The site on this DUF982 domain-containing protein from Mesorhizobium posed a mixed chemical problem. Exposed hydrophobic side chains lay among polar loops and charges of both signs, so a binder had to cover greasy surface without leaving polar groups buried and unpaired. All structures and binding effects below, however plausible, were predicted rather than measured.

Target sequence: MSEFLPLKVKFADGKSMIVGCLTDVELALEGQWRNPEAHAYREALRLVKAAKNGECRPTVAFAAFVTAAGQQRLLQTTSPSAALGIFDIMAASIKQ

Starting minibinder, 93 residues: MKVEVLDVWLLSAVEEEGKKPTVMALFNLEDDEGNTITLLFQMTKDENGNPKIEVDVIVNRKEVSEEEKKKYKDIIDEFAELFIELVKEAAKQ

Co-folded model of the target and the binder:
Amino acid sequence: MSEFLPLKVKFADGKSMIVGCLTDVELALEGQWRNPEAHAYREALRLVKAAKNGECRPTVAFAAFVTAAGQQRLLQTTSPSAALGIFDIMAASIKQ
Amino acid sequence: MKVEVLDVWLLSAVEEEGKKPTVMALFNLEDDEGNTITLLFQMTKDENGNPKIEVDVIVNRKEVSEEEKKKYKDIIDEFAELFIELVKEAAKQ
Repeated sequence: MSEFLPLKVKFADGKSMIVGCLTDVELALEGQWRNPEAHAYREALRLVKAAKNGECRPTVAFAAFVTAAGQQRLLQTTSPSAALGIFDIMAASIKQ
Repeated sequence: MKVEVLDVWLLSAVEEEGKKPTVMALFNLEDDEGNTITLLFQMTKDENGNPKIEVDVIVNRKEVSEEEKKKYKDIIDEFAELFIELVKEAAKQ
């Protein structure tokens, strides 16, 4: 059972994992990211540590992770339709 | 309240094969005072199999309480309708 929506993440080196809890977020942030200097990535690192220390709610860290992973195109769809995958691509382009 | 949309992510996951499809959307917003507002919508099914939408609201990196959500009701309702439309449109593809 996961505490968050389970998301498939694919790293820059081609490895992948499912992220569904705070521990998974922490492990995913240690993967191969395309830009480890990105503000959103560094913010996610900070907020995961804060959440593990009880300084913020896990949902705050999860939202920061999704933002960071989405900006670097690491998020993958896991099932229903290609339309959702296409939509993810368009969403990433819109924030430019 | 007026907001600018900074990010939109529409994602799906199936928690277990052939069981409970789950869809979420994350909206990162900014108001005219520079506050960041994140709306995290999730669509699941209730005990009767009917769609259920839940929202988490994060303002300036702090999750707001259920009582505080009332202050953001208009924005929540507006983006909930957008979330539903996005899910319907994606499902048609």

Each round mutated the working design, the best one so far. Residues belong to the binder unless marked as the target's.

## Round 1

Once Leu10 to Met, Glu16 to Gln and Ile58 to Leu were introduced, the predicted interaction weakened sharply, and no reliable pose emerged. Only Ile58, on the fourth strand, had been well engaged, against target Thr59 and Val60. Its branching may have mattered, but that change was not isolated.

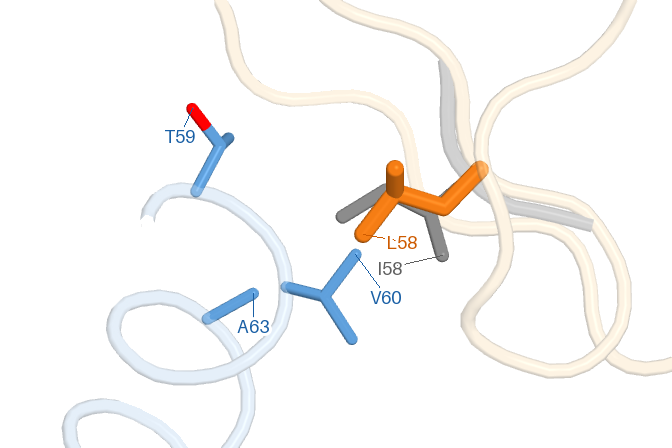
Ile58 to Leu near target Thr59, Val60 and Ala63, with the old side chain gray, the new one orange and target residues blue. Only one of the repeated predictions is pictured each time, with dashes for its possible hydrogen bonds; some don't hold up in repeat predictions, and the text doesn't count them.

## Round 2

When introduced into the starting design, Val14 to Leu, Thr38 to Ile and Arg61 to Leu impaired predicted binding. Loop residue Leu61 still touched target Glu43 and Leu47 but could not replace arginine's salt bridge to that glutamate. Ile38 gained packing against target Ala63, while the binder shifted and Asn28 lost its hydrogen bond to target Thr67.

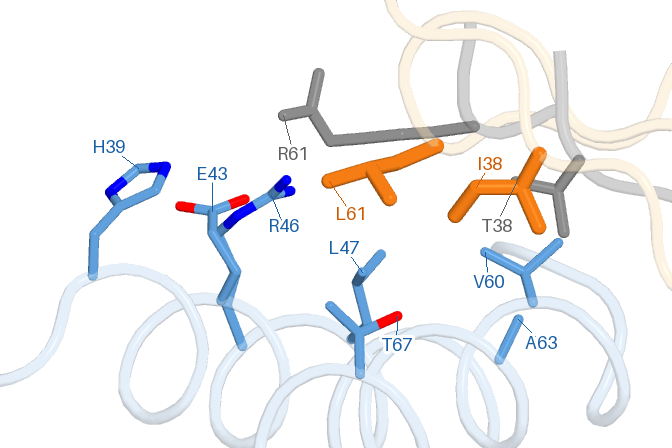
Arg61 to Leu and Thr38 to Ile, with target Glu43, Arg46, Leu47 and Ala63.

## Round 3

The modelled grip of the variant carrying Ser12 to Leu and Leu40 to Val loosened greatly. Leu12 reached target Thr78, but the shorter Val40, on the third strand, lost target Phe62. The binder moved and Leu11 left target Leu75, suggesting a poorer hydrophobic fit.

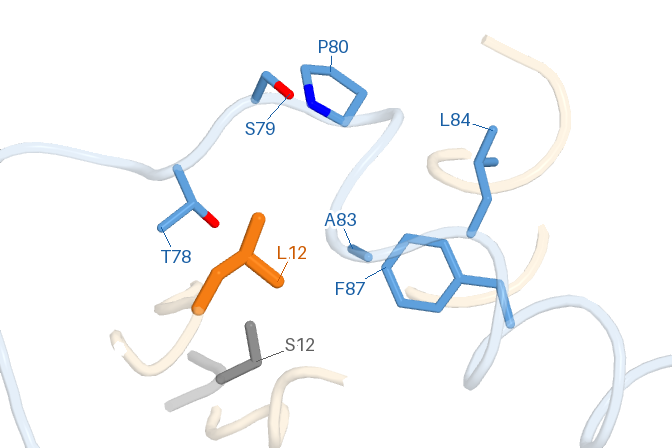
Ser12 to Leu beside target Thr78, Ser79 and Pro80.

## Round 4

Once Ser12 to Glu and Glu63 to Gln were introduced, the computed interaction strengthened. On the first strand, where serine had only grazed the target, Glu12 hydrogen-bonded to target Ser79, including its backbone, and through its own backbone to target Thr78. The longer carboxylate side chain plausibly reached donors that serine could not.

Gln63 traded a salt bridge with target Arg57 for packing against target Arg57 and Thr59. In the shifted pose, the Leu11 backbone also bonded to target Thr78. Both mutations entered the working design.

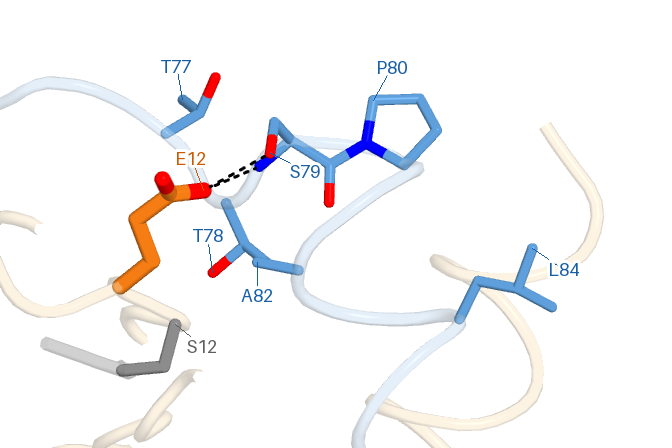
Ser12 to Glu beside target Thr78, Ser79 and Ala82.

## Round 5

Added to this design, Leu10 to Tyr, Ile58 to Trp and Gln63 to Phe severely impaired predicted binding. Leu10 had lain against target Thr78, and the other two had covered target Arg57, Thr59 and Val60. Aromatic rings may have crowded these spots, though no dependable structure showed it.

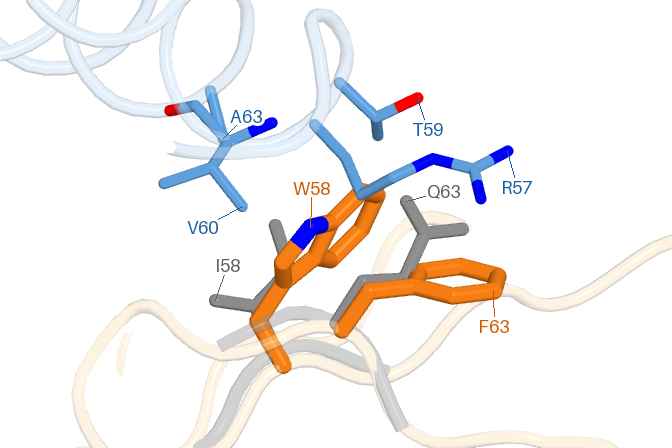
Ile58 to Trp and Gln63 to Phe, overlaid on the earlier pose near target Arg57, Thr59 and Val60.

## Round 6

With Glu12 to Gly, Leu26 to Thr and Ile84 to Val, the predicted grip loosened drastically, leaving the binder's placement uncertain. Glycine removed the carboxylate facing target Ser79. The other changes shrank side chains that had covered target Ala63 and Val66 (Leu26) and target Met90 (Ile84), so any could have contributed.

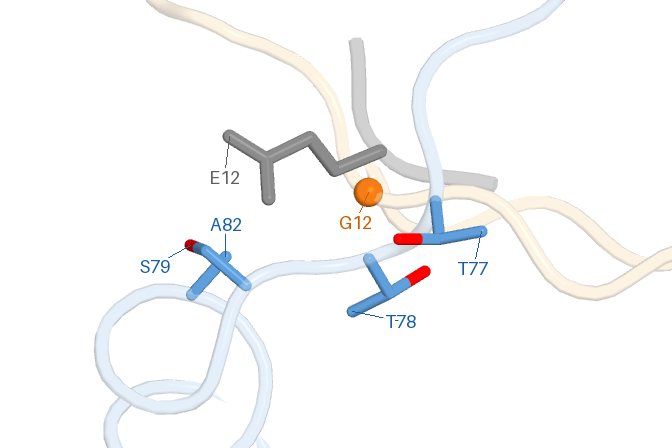
Glu12 to Gly, overlaid on the earlier pose near target Thr78, Ser79 and Ala82.

## Round 7

Once Glu12 to Arg, Gln42 to His and Lys88 to Arg were introduced, the modelled interaction weakened. Arg12 lost the bonds to target Thr78 and Ser79, consistent with a hydrogen-bond donor replacing a useful acceptor. His42 remained marginal, and position 88 lost contact with target Phe87.

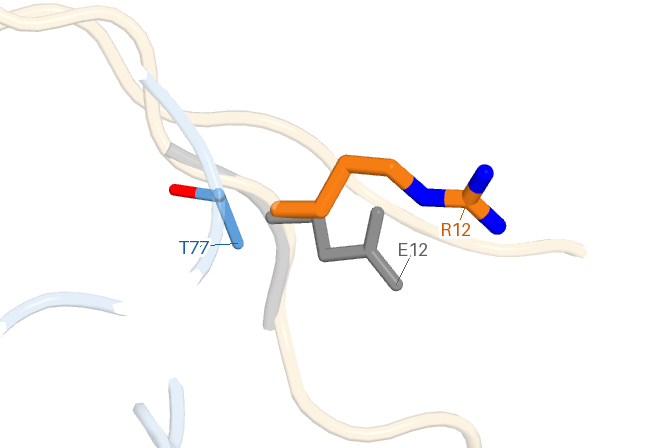
Glu12 to Arg near target Thr77, with the old binder overlaid on the new pose.

## Round 8

When introduced together, Lys19 to Arg, Val87 to Ile and Lys88 to Arg improved predicted binding. On the binder's helix, Val87 had touched target Ile86 and Met90, whereas Ile87 met target Ala83, Ile86 and Phe87. Its extra carbon may have filled this hydrophobic face better, though it was not tested alone. Arg19 grazed target Pro6, and Arg88 retained packing against target Phe87. All three were carried forward.

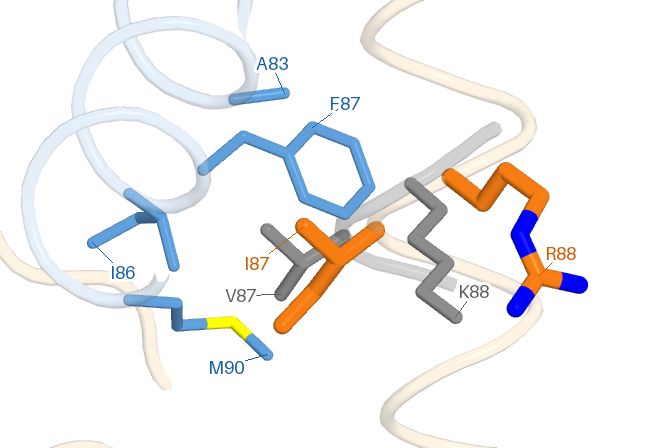
Val87 to Ile and Lys88 to Arg, with target Ala83, Ile86, Phe87 and Met90.

## Round 9

The computed grip of the variant with Ala13 to Ile, Leu26 to Tyr and Ile87 to Leu loosened greatly, and no trustworthy pose remained. Leu26, on the second strand, had rested against target Ala63 and Val66, where tyrosine was perhaps too large. Added bulk at 13 or altered branching at 87 could also have hurt.

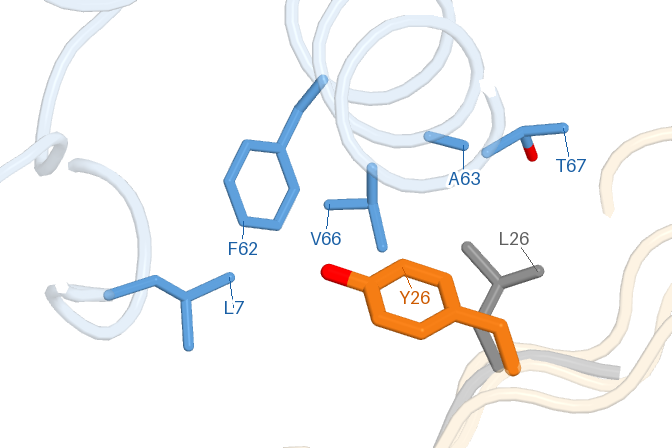
Leu26 to Tyr, overlaid on the earlier pose near target Phe62, Ala63 and Val66.

## Round 10

Once Glu12 to Pro, Val14 to His and Ile58 to Ala were introduced, the predicted interaction weakened severely, with no clear binding geometry. Proline removed both a carboxylate and a backbone NH. Val14 had nestled among target Pro6, Leu7, Lys8 and Ile18, and Ala58 offered less cover for target Thr59 and Val60, so several patches probably suffered.

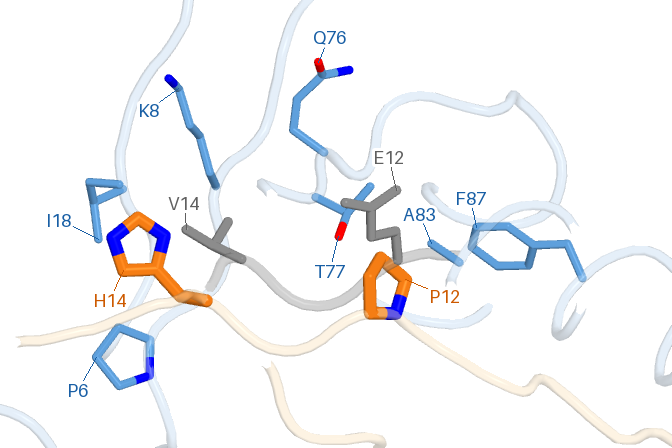
Glu12 to Pro and Val14 to His, with target Pro6, Lys8, Ile18 and Thr77.

## Round 11

In the working design, Leu26 to Tyr, Ala90 to Ile and Ala91 to Gly greatly impaired modelled binding, and the complex could not be placed reliably. Tyr26 was again a suspect. However, glycine also removed a methyl group facing target Ala83, Leu84 and Phe87, and it tends to destabilize helices.

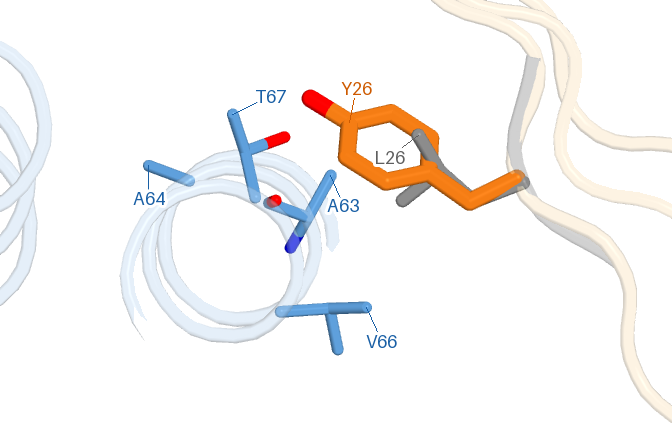
Leu26 to Tyr, overlaid on the earlier pose near target Ala63, Val66 and Thr67.

## Round 12

With Asp7 to Glu, Glu12 to Ser and Ile58 to Val, the predicted grip loosened sharply. Restoring serine erased position 12's hydrogen bonds to target Thr78 and Ser79, while Val58 kept target Val60 but lost target Thr59. A new bond from Glu7 to target Gln71 apparently could not compensate.

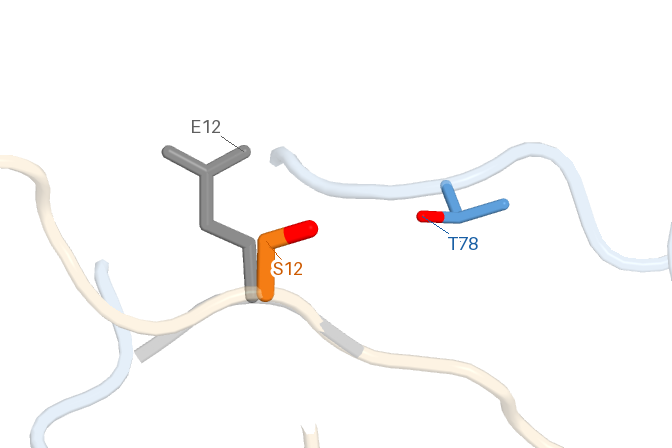
Glu12 to Ser near target Thr78, with the old binder overlaid on the new pose.

## Round 13

Once Ala13 to Phe and Leu40 to Tyr were introduced, the computed interaction weakened greatly. Phe13 settled against target Leu5 and Pro6, but neighbouring Val14 lost its backbone hydrogen bond to that proline and some packing. Tyr40 touched target Thr59 instead of target Phe62. The rings seemed to gain contacts at the expense of better ones.

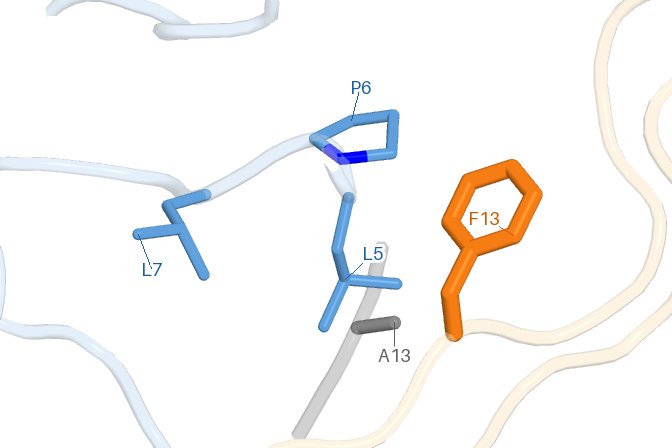
Ala13 to Phe beside target Leu5, Pro6 and Leu7.

## Round 14

When introduced into this binder, Glu12 to Leu, Val14 to Phe and Lys20 to Glu severely impaired predicted binding. Nonpolar Leu12 made no lasting contact, and Glu20 lost a faint one with target Ile89. Phe14 still touched target Pro6 and Ile18 but lacked valine's backbone bond. Lost hydrogen bonding was a likely cause.

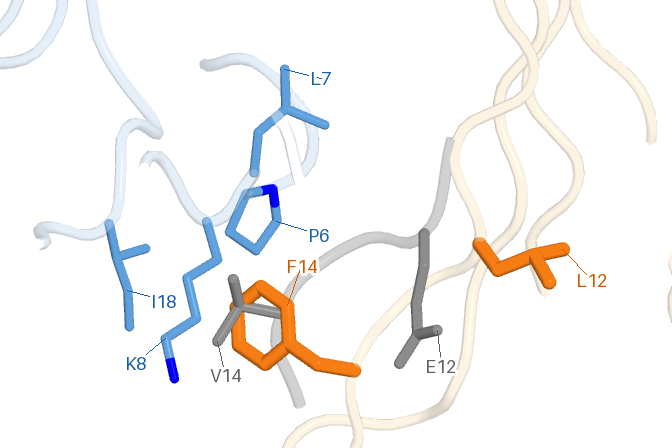
Glu12 to Leu and Val14 to Phe near target Pro6, Leu7, Lys8 and Ile18, with the old binder overlaid on the new pose.

## Round 15

The modelled grip of the variant carrying Val23 to Glu, Ile58 to Val and Gln63 to Trp loosened drastically. Val23 had faced target Ile86, a poor neighbour for a charge. Trimming position 58 and enlarging 63 may also have spoiled the fit around target Thr59, but without a credible pose the cause stayed open.

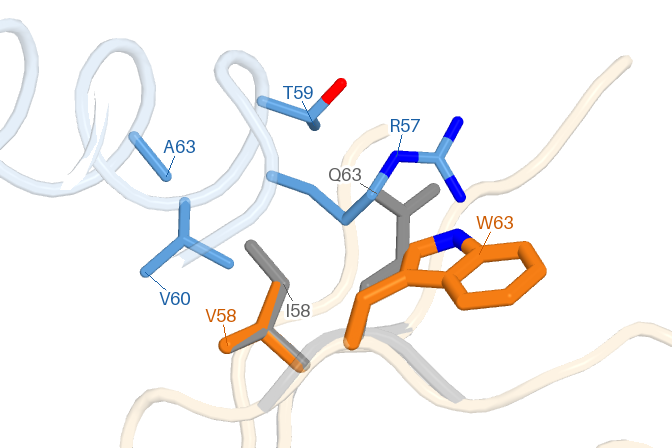
Gln63 to Trp and Ile58 to Val, overlaid on the earlier pose near target Arg57, Thr59 and Val60.

## Round 16

Once Glu15 to Pro, Arg61 to Asp and Lys62 to Arg were introduced, the predicted interaction strengthened. Arg61 had paired with target Glu43 while sitting near the like charge of target Arg46. Asp61 reversed this, bridging to the arginine beside the glutamate, and still touched target Leu47.

Asp7 gained a hydrogen bond to target Gln71, whereas Pro15 and Arg62 made little or no contact. The contacts did not settle which mutation helped, and all three were kept.

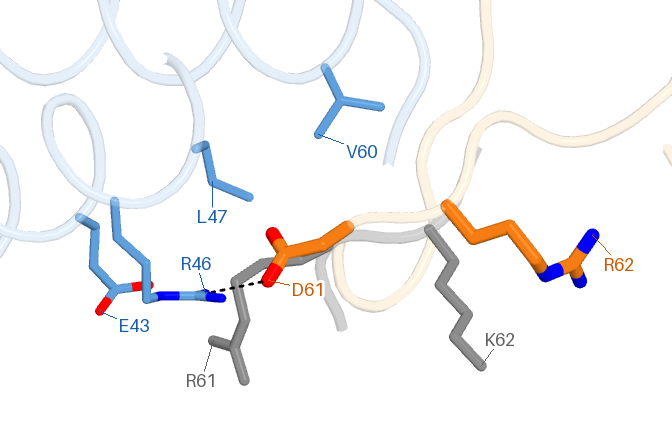
Arg61 to Asp and Lys62 to Arg, with target Glu43, Arg46, Leu47 and Val60.

## The resulting design

The best design combined the mutations of rounds 4, 8 and 16, and was predicted to bind far better than the start.

Final sequence: MKVEVLDVWLLEAVPEEGRKPTVMALFNLEDDEGNTITLLFQMTKDENGNPKIEVDVIVNDRQVSEEEKKKYKDIIDEFAELFIELIREAAKQ

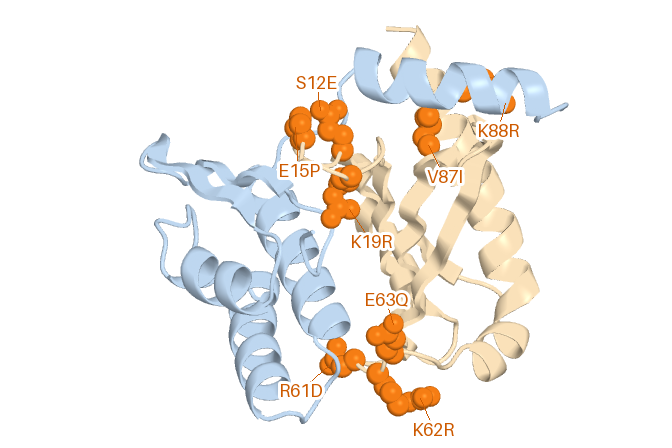
The final complex, with the target pale blue, the binder pale orange and side chains that differ from the start as orange spheres.

The predictions favored a hydrophobic sheet face of moderately sized side chains: Leu11 against target Leu7 and Leu75, then Met24, Leu26 and Leu40 over target Phe62, Ala63 and Val66, and Ile58 against target Thr59 and Val60. Val23, Met43, Ile84, Ile87 and Ala91 covered a second greasy patch, along the target helix from Ala83 to Met90.

Around these patches they favored specific polar pairings: Glu12 with target Thr78 and Ser79, the Val14 backbone with target Pro6, and Asp7 and Asn28 with target Gln71 and Thr67 respectively. A salt bridge from position 61 also appeared useful, made in the best design by aspartate to target Arg46.

They disfavored variants that replaced Glu12 or Ile58, shortened Leu26 or Leu40, put a charge at 23, or added aromatic rings at 13, 14, 26, 40 or 63. Because mutations always came in groups, each single-position preference remained an inference.